# Side-chain substitutions at the interface of a nanobody with a flavin reductase

The starting design was a 118-residue nanobody (VHH), modelled against a flavin reductase from Microvirga with its three binding loops, CDR1 to CDR3, at the interface. Every structure and outcome described here came from prediction, and none from measurement.

Target sequence: MTTTDDFKKAMRHLAGGVAIIATEHEGRRAGLAATAVCSVSADPPTLLVCINSGASAHEPIRASGCFSVNLLASGQDSIARCFSGETGLKGEERFTVGKWAPLVTGAPVLQGALVSFDCRVTEITRMGTHSVFFGAVAGIASRSTTRPLIYAHGTYGTFSPEGAGLWW

Starting nanobody: QVQLVQSGGGLVQAGGSLRLSCAASVRDSEIFIMGWYRQAPGKQRELVADIYAGGYPYYADSGKGRFTISRDNAKNTVYLQMNRLKPEDTAVYYCHARLFGPRRKTAWGQGTQVTVSS

Computed backbone of the complex, before any changes:
């Protein structure tokens, strides 16, 4: 009854904050753009990310045991397009877009992101085409004044509070 | 400092089985992966299998379906059960452990010879 195409079409309505998931393993950085990020627990601070098991960053994250979640701000869609593969840059070349430095775990962290979570992998669960990586948050870096980059309906946008456009 | 002490190994006929053990000298909550690499003469060291503390095993293609890795966290010990051994499995097997931290250190065991006669 439900096809893969039906599911994909329906999921385009799920608005999500855009993140870059990044890691470093054996001196080589890897990363991808993602929206499948979820808060799991505040105590202890824990999040999860869902990553296609065929993605080039999957094995480096598993092997390194670390990853950063870099939530993008409005205006950073060029970084999202790079890490989604739209620009044709691959592997280490992607890290020429944006400025990156380690924080706690050794994973590259995007300077100037809306917020970045630097995580240690604590558990991994395979589910169909994806793996769920649970990350214990070891460090946080944030920016104080900006709006999130949002992805919905196949395009990038920003957050606007309900009714905000009528009173400006 | 984590030290890894290996046991098991030896000579076995093709089709046989061996079980390798590797114990960490101290309990260390920073160890997130334990497992084995192997190195055959004239070849580079290659991953065989490893496992997360929470029990997520990974197998390289060379041993998939024949090897089983398990971990006893109470004893800080990892086990590799190797079945249906082939002459191509002949190598020195090195236990490894990776630790959390900014440098993500790797500890290595002393190595144990596995020889599979045809």
């Amino acid at each position: 009854m439900t096809t893969t195409d039906d599911f994909k079409k329906a999921m385009r309505h799920l608005a999500g904050g855009v993140a870059i998931i990044a890691t470093e393993h054996e001196g080589r950085r890897a990363g991808l753009a993602a929206t499948a990020v979820c808060s799991v627990s505040a105590d202890p601070p824990t999040l999860l990310v869902c990553i296609n098991s065929g993605a080039s960053a999957h094995e480096p994250i598993r092997a390194s045991g670390c990853f950063s979640v870099n939530l993008l701000a409005s205006g950073q869609d060029s970084i999202a397009r790079c890490f989604s593969g739209e620009t044709g840059l691959k592997g280490e070349e992607r890290f020429t877009v944006g400025k990156w430095a380690p924080l706690v775990t050794g994973a590259p962290v995007l300077q100037g992101a809306l917020v970045s979570f630097d995580c240690r992998v604590t558990e991994i669960t395979r589910m169909g085409t994806h793996s769920v990586f649970f990350g214990a948050v070891a460090g946080i870096a944030s920016r104080s004044t900006t709006r999130p980059l949002i992805y919905a309906h196949g395009t990038y946008g920003t957050f606007s509070p309900e009714g905000a456009g009528l009173w400006w | 400092q984590v030290q890894l002490v290996q046991s098991g190994g030896g000579l076995v006929q093709a089709g046989g089985s061996l079980r390798l053990s590797c114990a960490a000298s101290v309990r260390d909550s920073e160890i997130f992966i334990m497992g084995w690499y192997r190195q055959a003469p004239g070849k580079q060291r290659e991953l065989v299998a490893d496992i997360y503390a929470g029990g997520y095993p990974y197998y390289a293609d060379s041993g998939k379906g024949r090897f089983t890795i398990s971990r006893d966290n109470a004893k800080n010990t990892v086990y590799l059960q190797m079945n249906r051994l082939k002459p191509e499995d002949t190598a020195v097997y090195y236990c490894h452990a990776r630790l959390f931290g900014p440098r993500r250190k790797t500890a290595w065991g002393q190595g144990t010879q596995v020889t599979v006669s045809s």

Residues are numbered sequentially along each chain, not by an antibody scheme. CDR2 gathered around the target's helical Arg62: Asp50 formed a salt bridge with it, Tyr52 hydrogen-bonded to its backbone, and Tyr56 and Tyr58 lay against it. Phe32 of CDR1 rested on the target's Ser64 and Gly65. In CDR3, Phe100 met the target's Arg120, and Arg104 paired with its Glu24.

Each trial altered the current lead, initially this design, and was compared with it. All substitutions were in the binder.

## Trial 1

Tyrosine 58 was changed to glutamate and arginine 98, in CDR3, to phenylalanine. Tyr58 had leaned on the target's Arg62, while Arg98 only grazed its His25 and Ala63. The variant was predicted to bind far more weakly and was dropped. It had no reliable pose, so neither the lost ring nor the lost positive charge could be singled out.

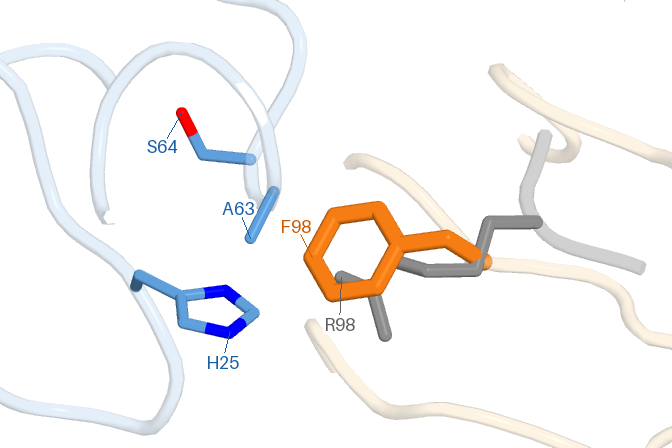
Arginine 98 to phenylalanine near His25, Ala63 and Ser64, with the old side chain gray, the new one orange and target residues blue. Here and below, any dashes link polar atoms that lie close in one sampled model; the text follows the consensus of the predictions, so the two can differ.

## Trial 2

Tyrosine 52 was changed to leucine and proline 102, in CDR3, to tryptophan. Besides its hydrogen bond, Tyr52 had packed against the target's Arg62, Val121 and Ile124; Pro102 skimmed the target loop from Val104 to Gly106. The pair scored far below the current lead, with no dependable placement. Leucine cannot supply that hydrogen bond and tryptophan may have crowded the loop, so either could have been responsible.

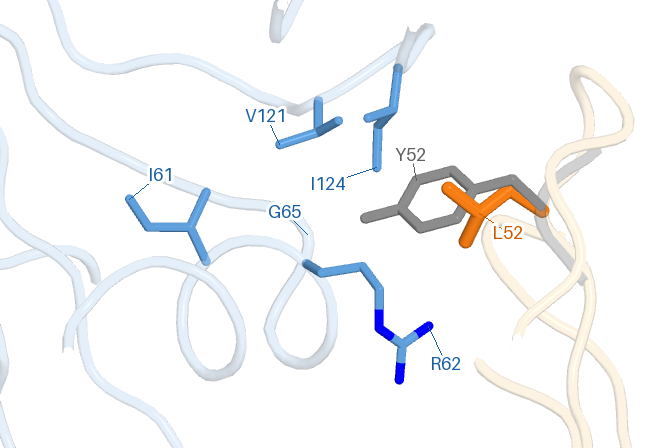
Tyrosine 52 to leucine, laid onto the earlier pose, near the target's Arg62, Val121 and Ile124.

## Trial 3

Tyrosine 52 alone was changed to phenylalanine, keeping the ring but removing the hydroxyl that reached the backbone of the target's Arg62. This variant came out far behind in the prediction and could not be docked with confidence. Since only an oxygen atom had gone, the hydrogen bond probably helped to anchor the loop.

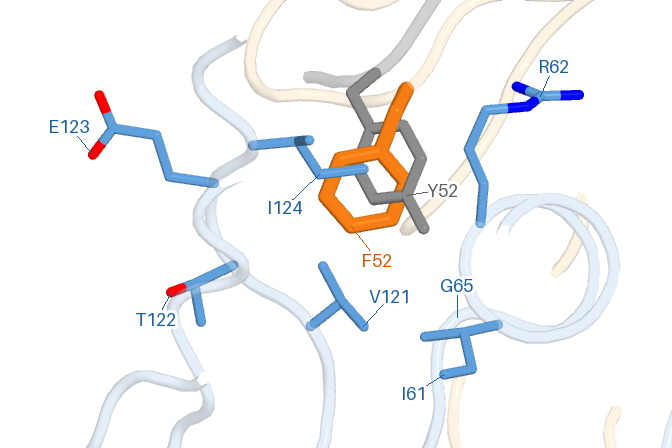
Tyrosine 52 to phenylalanine among the target's Arg62, Gly65, Val121 and Ile124.

## Trial 4

Phenylalanine 32 was changed to tyrosine and arginine 104 to isoleucine. Phe32 had covered the target's Ser64 and Gly65. Arg104 had paired with its Glu24, bonded to the backbones of Glu24 and Thr105, and touched Cys66. Predicted binding was much weaker, and no clear pose emerged. Isoleucine can make none of those polar contacts, although the added hydroxyl at position 32 may also have interfered.

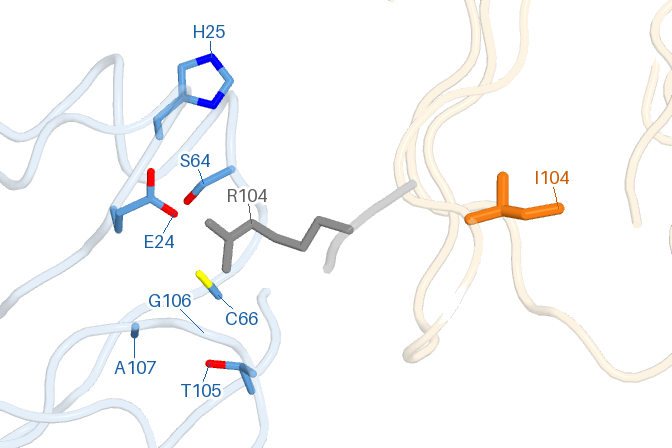
Arginine 104 to isoleucine, laid onto the earlier pose, near the target's Glu24, Cys66 and Thr105.

## Trial 5

Phenylalanine 100, which lay on the target's Arg120, was changed to serine, and arginine 104, the partner of its Glu24, to glutamine. The design scored far below the current lead and its position was uncertain. Removing a packing surface and a charge together may have left CDR3 with too little grip.

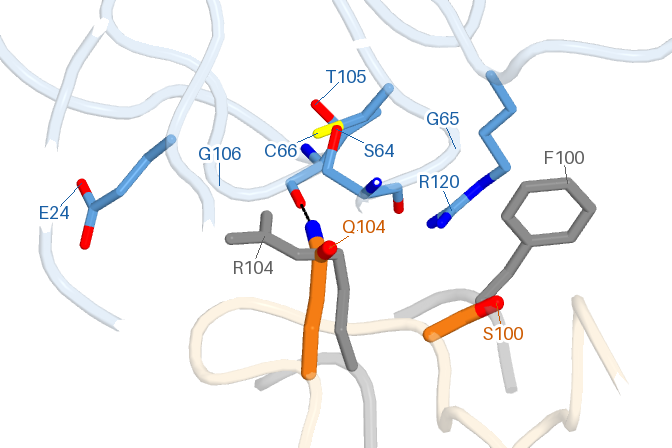
Arginine 104 to glutamine and phenylalanine 100 to serine, near the target's Glu24, Thr105 and Arg120.

## Trial 6

Glycine 101 of CDR3, which brushed the target's Val104 and Thr105, was changed to threonine. The prediction came out about level, and the starting design remained the current lead. Thr101 made no lasting contact, so the side chain seemed to be tolerated here without contributing.

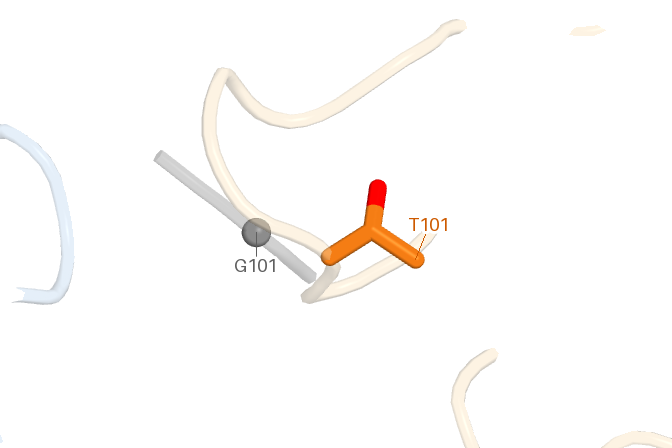
Glycine 101 to threonine, with no target residue close enough to be drawn.

## Trial 7

Phenylalanine 32 was changed to asparagine and glycine 54, in CDR2, to serine. Phe32 had sat over the target's Ser64 and Gly65, whereas Gly54 had no steady partner. The variant was predicted to bind far more tightly and became the current lead.

Asn32 hydrogen-bonded to the backbone of the target's Ser64, and Ser54 lay against its Thr122 and bonded to that backbone. The pose shifted: Tyr52 reached the target's Gly65, and Tyr56 gained its Glu123 and the backbone of Ile124, while the binder's Arg104 lost its backbone bonds and its contact with Cys66. Small polar side chains apparently suited the exposed main chain, though the credit could not be divided between them.

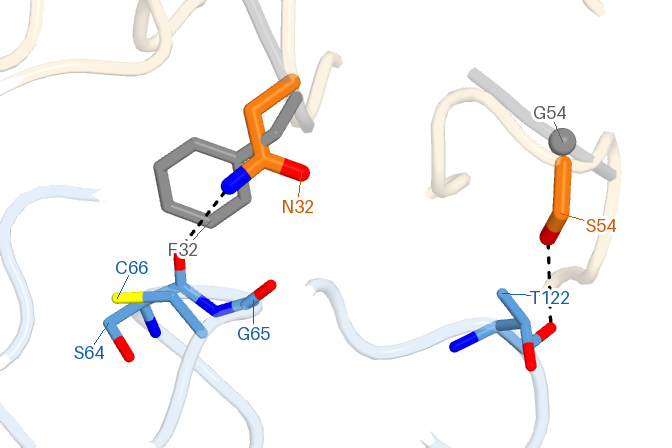
Phenylalanine 32 to asparagine and glycine 54 to serine near the target's Ser64, Gly65 and Thr122, with the old binder laid onto the new pose.

## Trial 8

Serine 54, bonded to the target's Thr122, was changed to asparagine, and arginine 103, a CDR3 residue with no stable contact, to glycine. The pair came out ahead in the prediction and was carried forward. Asn54 kept the same contacts and Gly103 made none, but Tyr56 now touched the target's Thr122 and the binder's Pro102 met its Gly106. Glycine may have let CDR3 settle closer, though neither substitution was tested alone.

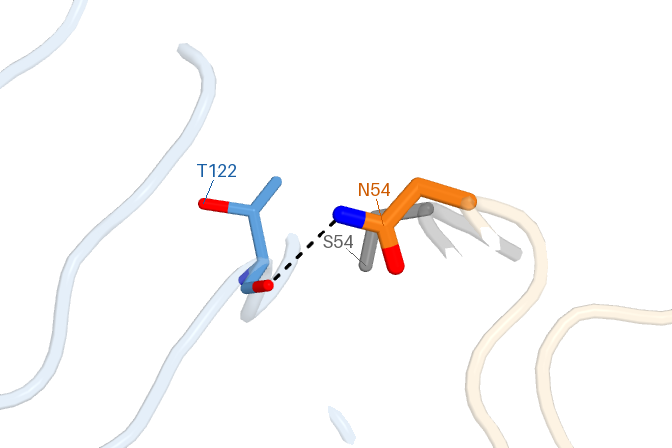
Serine 54 to asparagine beside the target's Thr122.

## Trial 9

Tyrosine 56 was changed to serine. It had lain along the target strand from Thr122 to Ile124, bonding to the backbone of Ile124. This variant scored above the current lead and replaced it. Ser56 bonded to the backbone of the target's Thr122 and touched Glu123. The binder's Tyr58 and the backbone of Tyr59 gained the target's Arg126, and the backbone of Thr106 reached its Glu26. Removing the bulky ring plausibly let CDR2 lie closer along the strand.

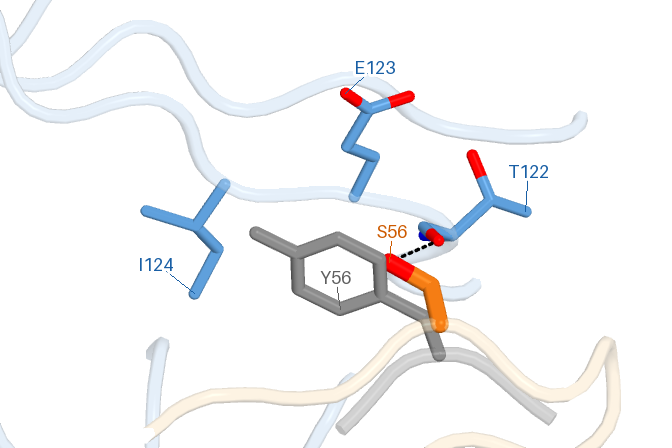
Tyrosine 56 to serine along the target's Thr122, Glu123 and Ile124.

## Trial 10

Asparagine 54 was changed to glycine and phenylalanine 100 to arginine. Asn54 had held the target's Thr122, and Phe100 lay against its Val104, Thr105 and Arg120. The design fell far behind in the prediction, without a trustworthy pose, and was discarded. Glycine removed a bonding side chain and arginine risked repulsion from Arg120; either might explain the loss.

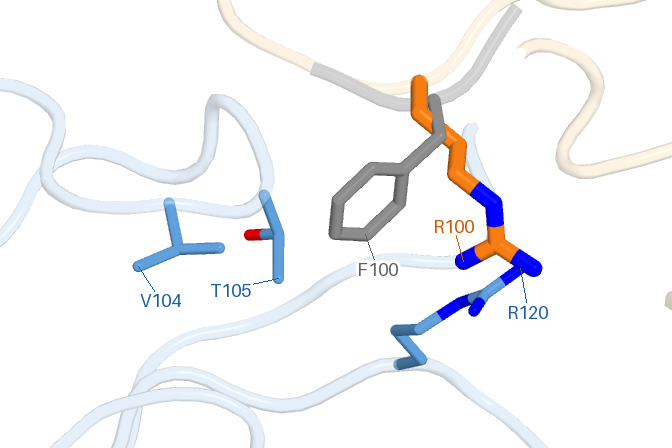
Phenylalanine 100 to arginine, laid onto the earlier pose, near the target's Val104, Thr105 and Arg120.

## Trial 11

Tyrosine 58 was changed to isoleucine and tyrosine 59 to glutamate. Tyr58 had packed against the target's Arg62, Ile124 and Arg126, and both it and the backbone of Tyr59 bonded to Arg126. The variant was predicted to bind more weakly. Ile58 kept only Arg62 and Ile124, Glu59 found no partner, and the binder's Asp61 lost its salt bridge to Arg126. Releasing that arginine was the likely cost, and a new acid nearby did not compensate.

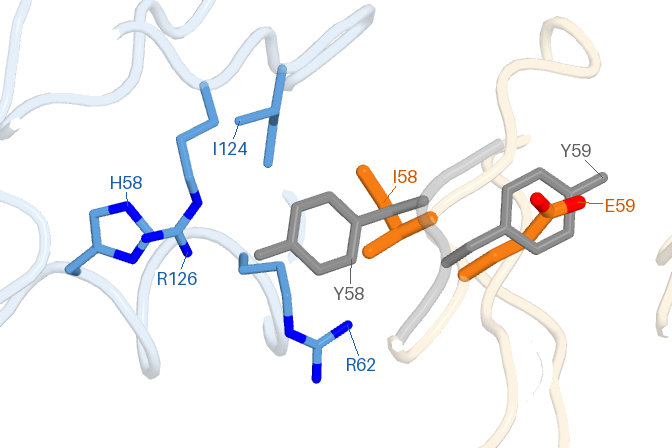
Tyrosine 58 to isoleucine and tyrosine 59 to glutamate, near the target's Arg62, Ile124 and Arg126.

## Trial 12

Glutamate 30 of CDR1 was changed to tyrosine and arginine 98 to lysine. Glu30 had formed a salt bridge with the target's Arg120; Arg98 paired with its Glu24, bonded to His25 and touched Ser64. The pair scored below the current lead. Tyr30 made no steady contact, Lys98 retained only Ser64, and Asn32 lost a hydrogen bond to Arg120. The loss of the salt bridges offered a plausible explanation.

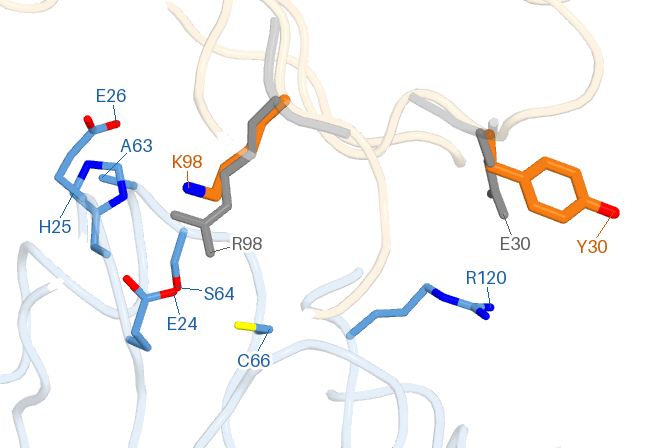
Arginine 98 to lysine and glutamate 30 to tyrosine, near the target's Glu24, His25, Ser64 and Arg120.

## Trial 13

Asparagine 54, on the target's Thr122, was changed to serine, and arginine 98, facing its Glu24 and His25, to lysine. Predicted binding was about unchanged, and the current lead stayed. Ser54 preserved the Thr122 contacts, although Ser56 lost its bond there. Lys98 kept the target's His25 and Ser64 and paired with Glu26 instead of Glu24. Lysine thus seemed acceptable, pointing to the loss of Glu30 as the likelier problem in trial 12.

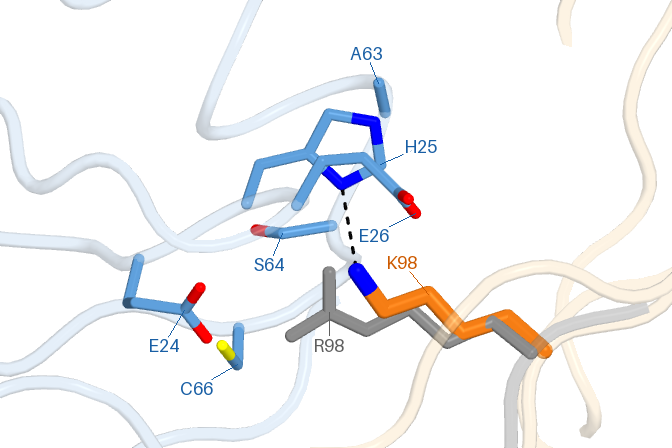
Arginine 98 to lysine near the target's Glu24, His25, Glu26 and Ser64.

## Trial 14

Tyrosine 52 was changed to phenylalanine and serine 56 to isoleucine. Their hydroxyls had bonded to the backbones of the target's Arg62 and Thr122, respectively. The design came out behind in the prediction. Phe52 lay along the target strand from Val121 to Ile124, Ile56 touched Glu123, and both hydrogen bonds were gone, as was that from Tyr58 to Arg126. Nonpolar packing apparently could not replace them.

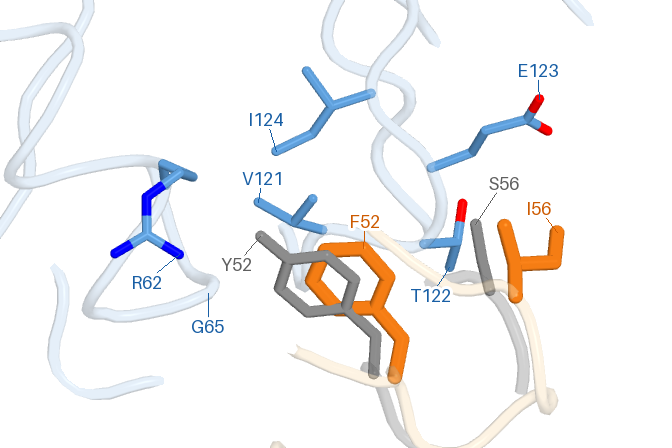
Tyrosine 52 to phenylalanine and serine 56 to isoleucine, near the target's Arg62 and Val121 to Ile124.

## Trial 15

Phenylalanine 100, set against the target's Val104, Thr105 and Arg120, was changed to leucine. Weaker binding was predicted. Leu100 no longer reached Val104, and Glu30 and Asn32 both lost Arg120, despite new CDR3 bonds to the target's Ser64 and Thr105. The flat ring may have both filled the site and positioned Arg120 for CDR1.

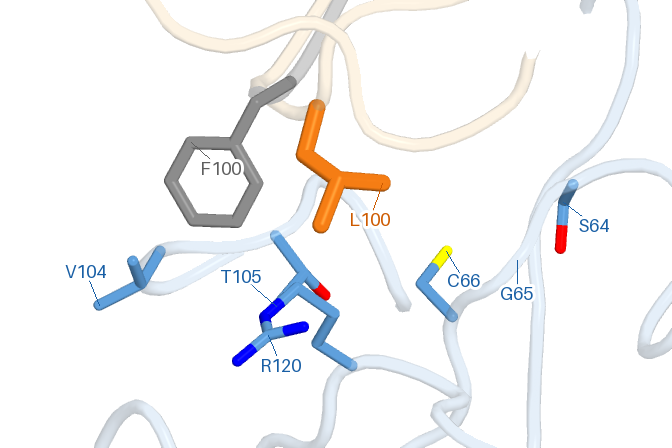
Phenylalanine 100 to leucine near the target's Val104, Thr105 and Arg120.

## Trial 16

Tyrosine 52 was changed to threonine. It had bonded to the backbone of the target's Arg62 and packed against its Gly65, Val121 and Ile124. The variant scored far below the current lead. Thr52 bonded to the backbone of Thr122 instead, while Asn54 and Ser56 lost their bonds to it. A hydroxyl alone seemed insufficient without the ring that carried it to Arg62.

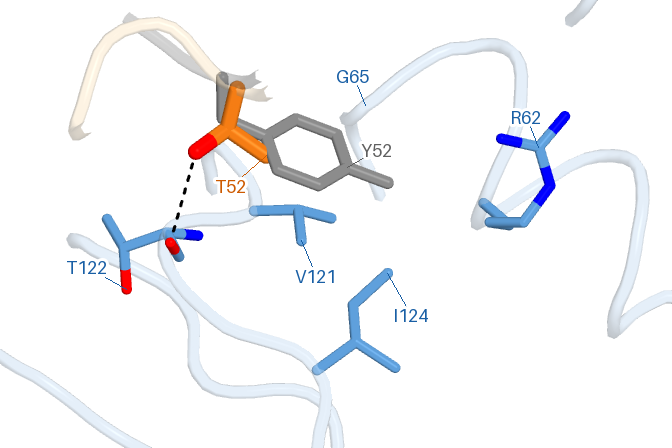
Tyrosine 52 to threonine near the target's Arg62, Val121, Thr122 and Ile124.

## Trial 17

Glycine 101, in glancing contact with the target loop from Val104 to Gly106, was changed to serine. The design was predicted to bind far more weakly. Ser101 had no steady partner, and the binder's Asn32, Tyr52 and Arg98 lost the target's Arg120, Gly65 and His25, respectively. Because threonine had been tolerated in the starting design, the shifted pose may have depended more on glycine, but the contacts did not explain so large a fall.

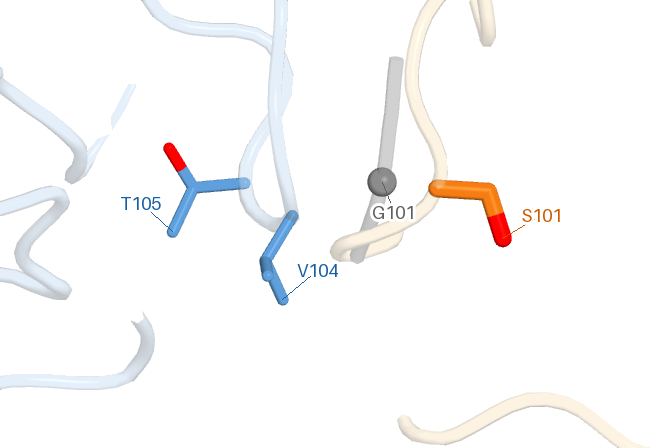
Glycine 101 to serine near the target's Val104 and Thr105.

## The resulting design and the target's preferences

The best design overall came from trial 9. It combined phenylalanine 32 to asparagine, glycine 54 to asparagine, tyrosine 56 to serine and arginine 103 to glycine. It scored far above the starting design, with a confidently predicted interface.

Final nanobody: QVQLVQSGGGLVQAGGSLRLSCAASVRDSEINIMGWYRQAPGKQRELVADIYANGSPYYADSGKGRFTISRDNAKNTVYLQMNRLKPEDTAVYYCHARLFGPGRKTAWGQGTQVTVSS

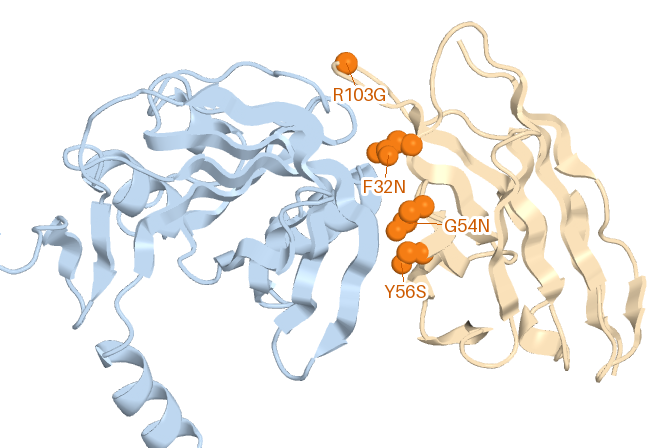
The whole final complex, with the target pale blue, the binder pale orange and the side chains that differ from the start as orange spheres.

The predictions favored a binder that surrounded the target's Arg62 and hydrogen-bonded to the exposed backbone nearby. Tyr52 was the clearest requirement, apparently needing both ring and hydroxyl. Asp50 and the framework residues Tyr37 and Leu47 also met Arg62, but were never varied. Along the target strand, the preference was for small polar side chains facing Thr122, asparagine or serine at 54 and serine at 56, with Tyr58 reaching Arg126.

Around the target's Arg120, the favored arrangement combined an acid at 30, asparagine at 32 and phenylalanine at 100. Arginine or lysine at 98 complemented the target's Glu24 or Glu26, and glycine was the safest choice at 101. The predictions argued against bulk at 56, against shrinking or charging position 100, and against trading hydrogen bonds and salt bridges for nonpolar packing, although several of these preferences rested on paired substitutions.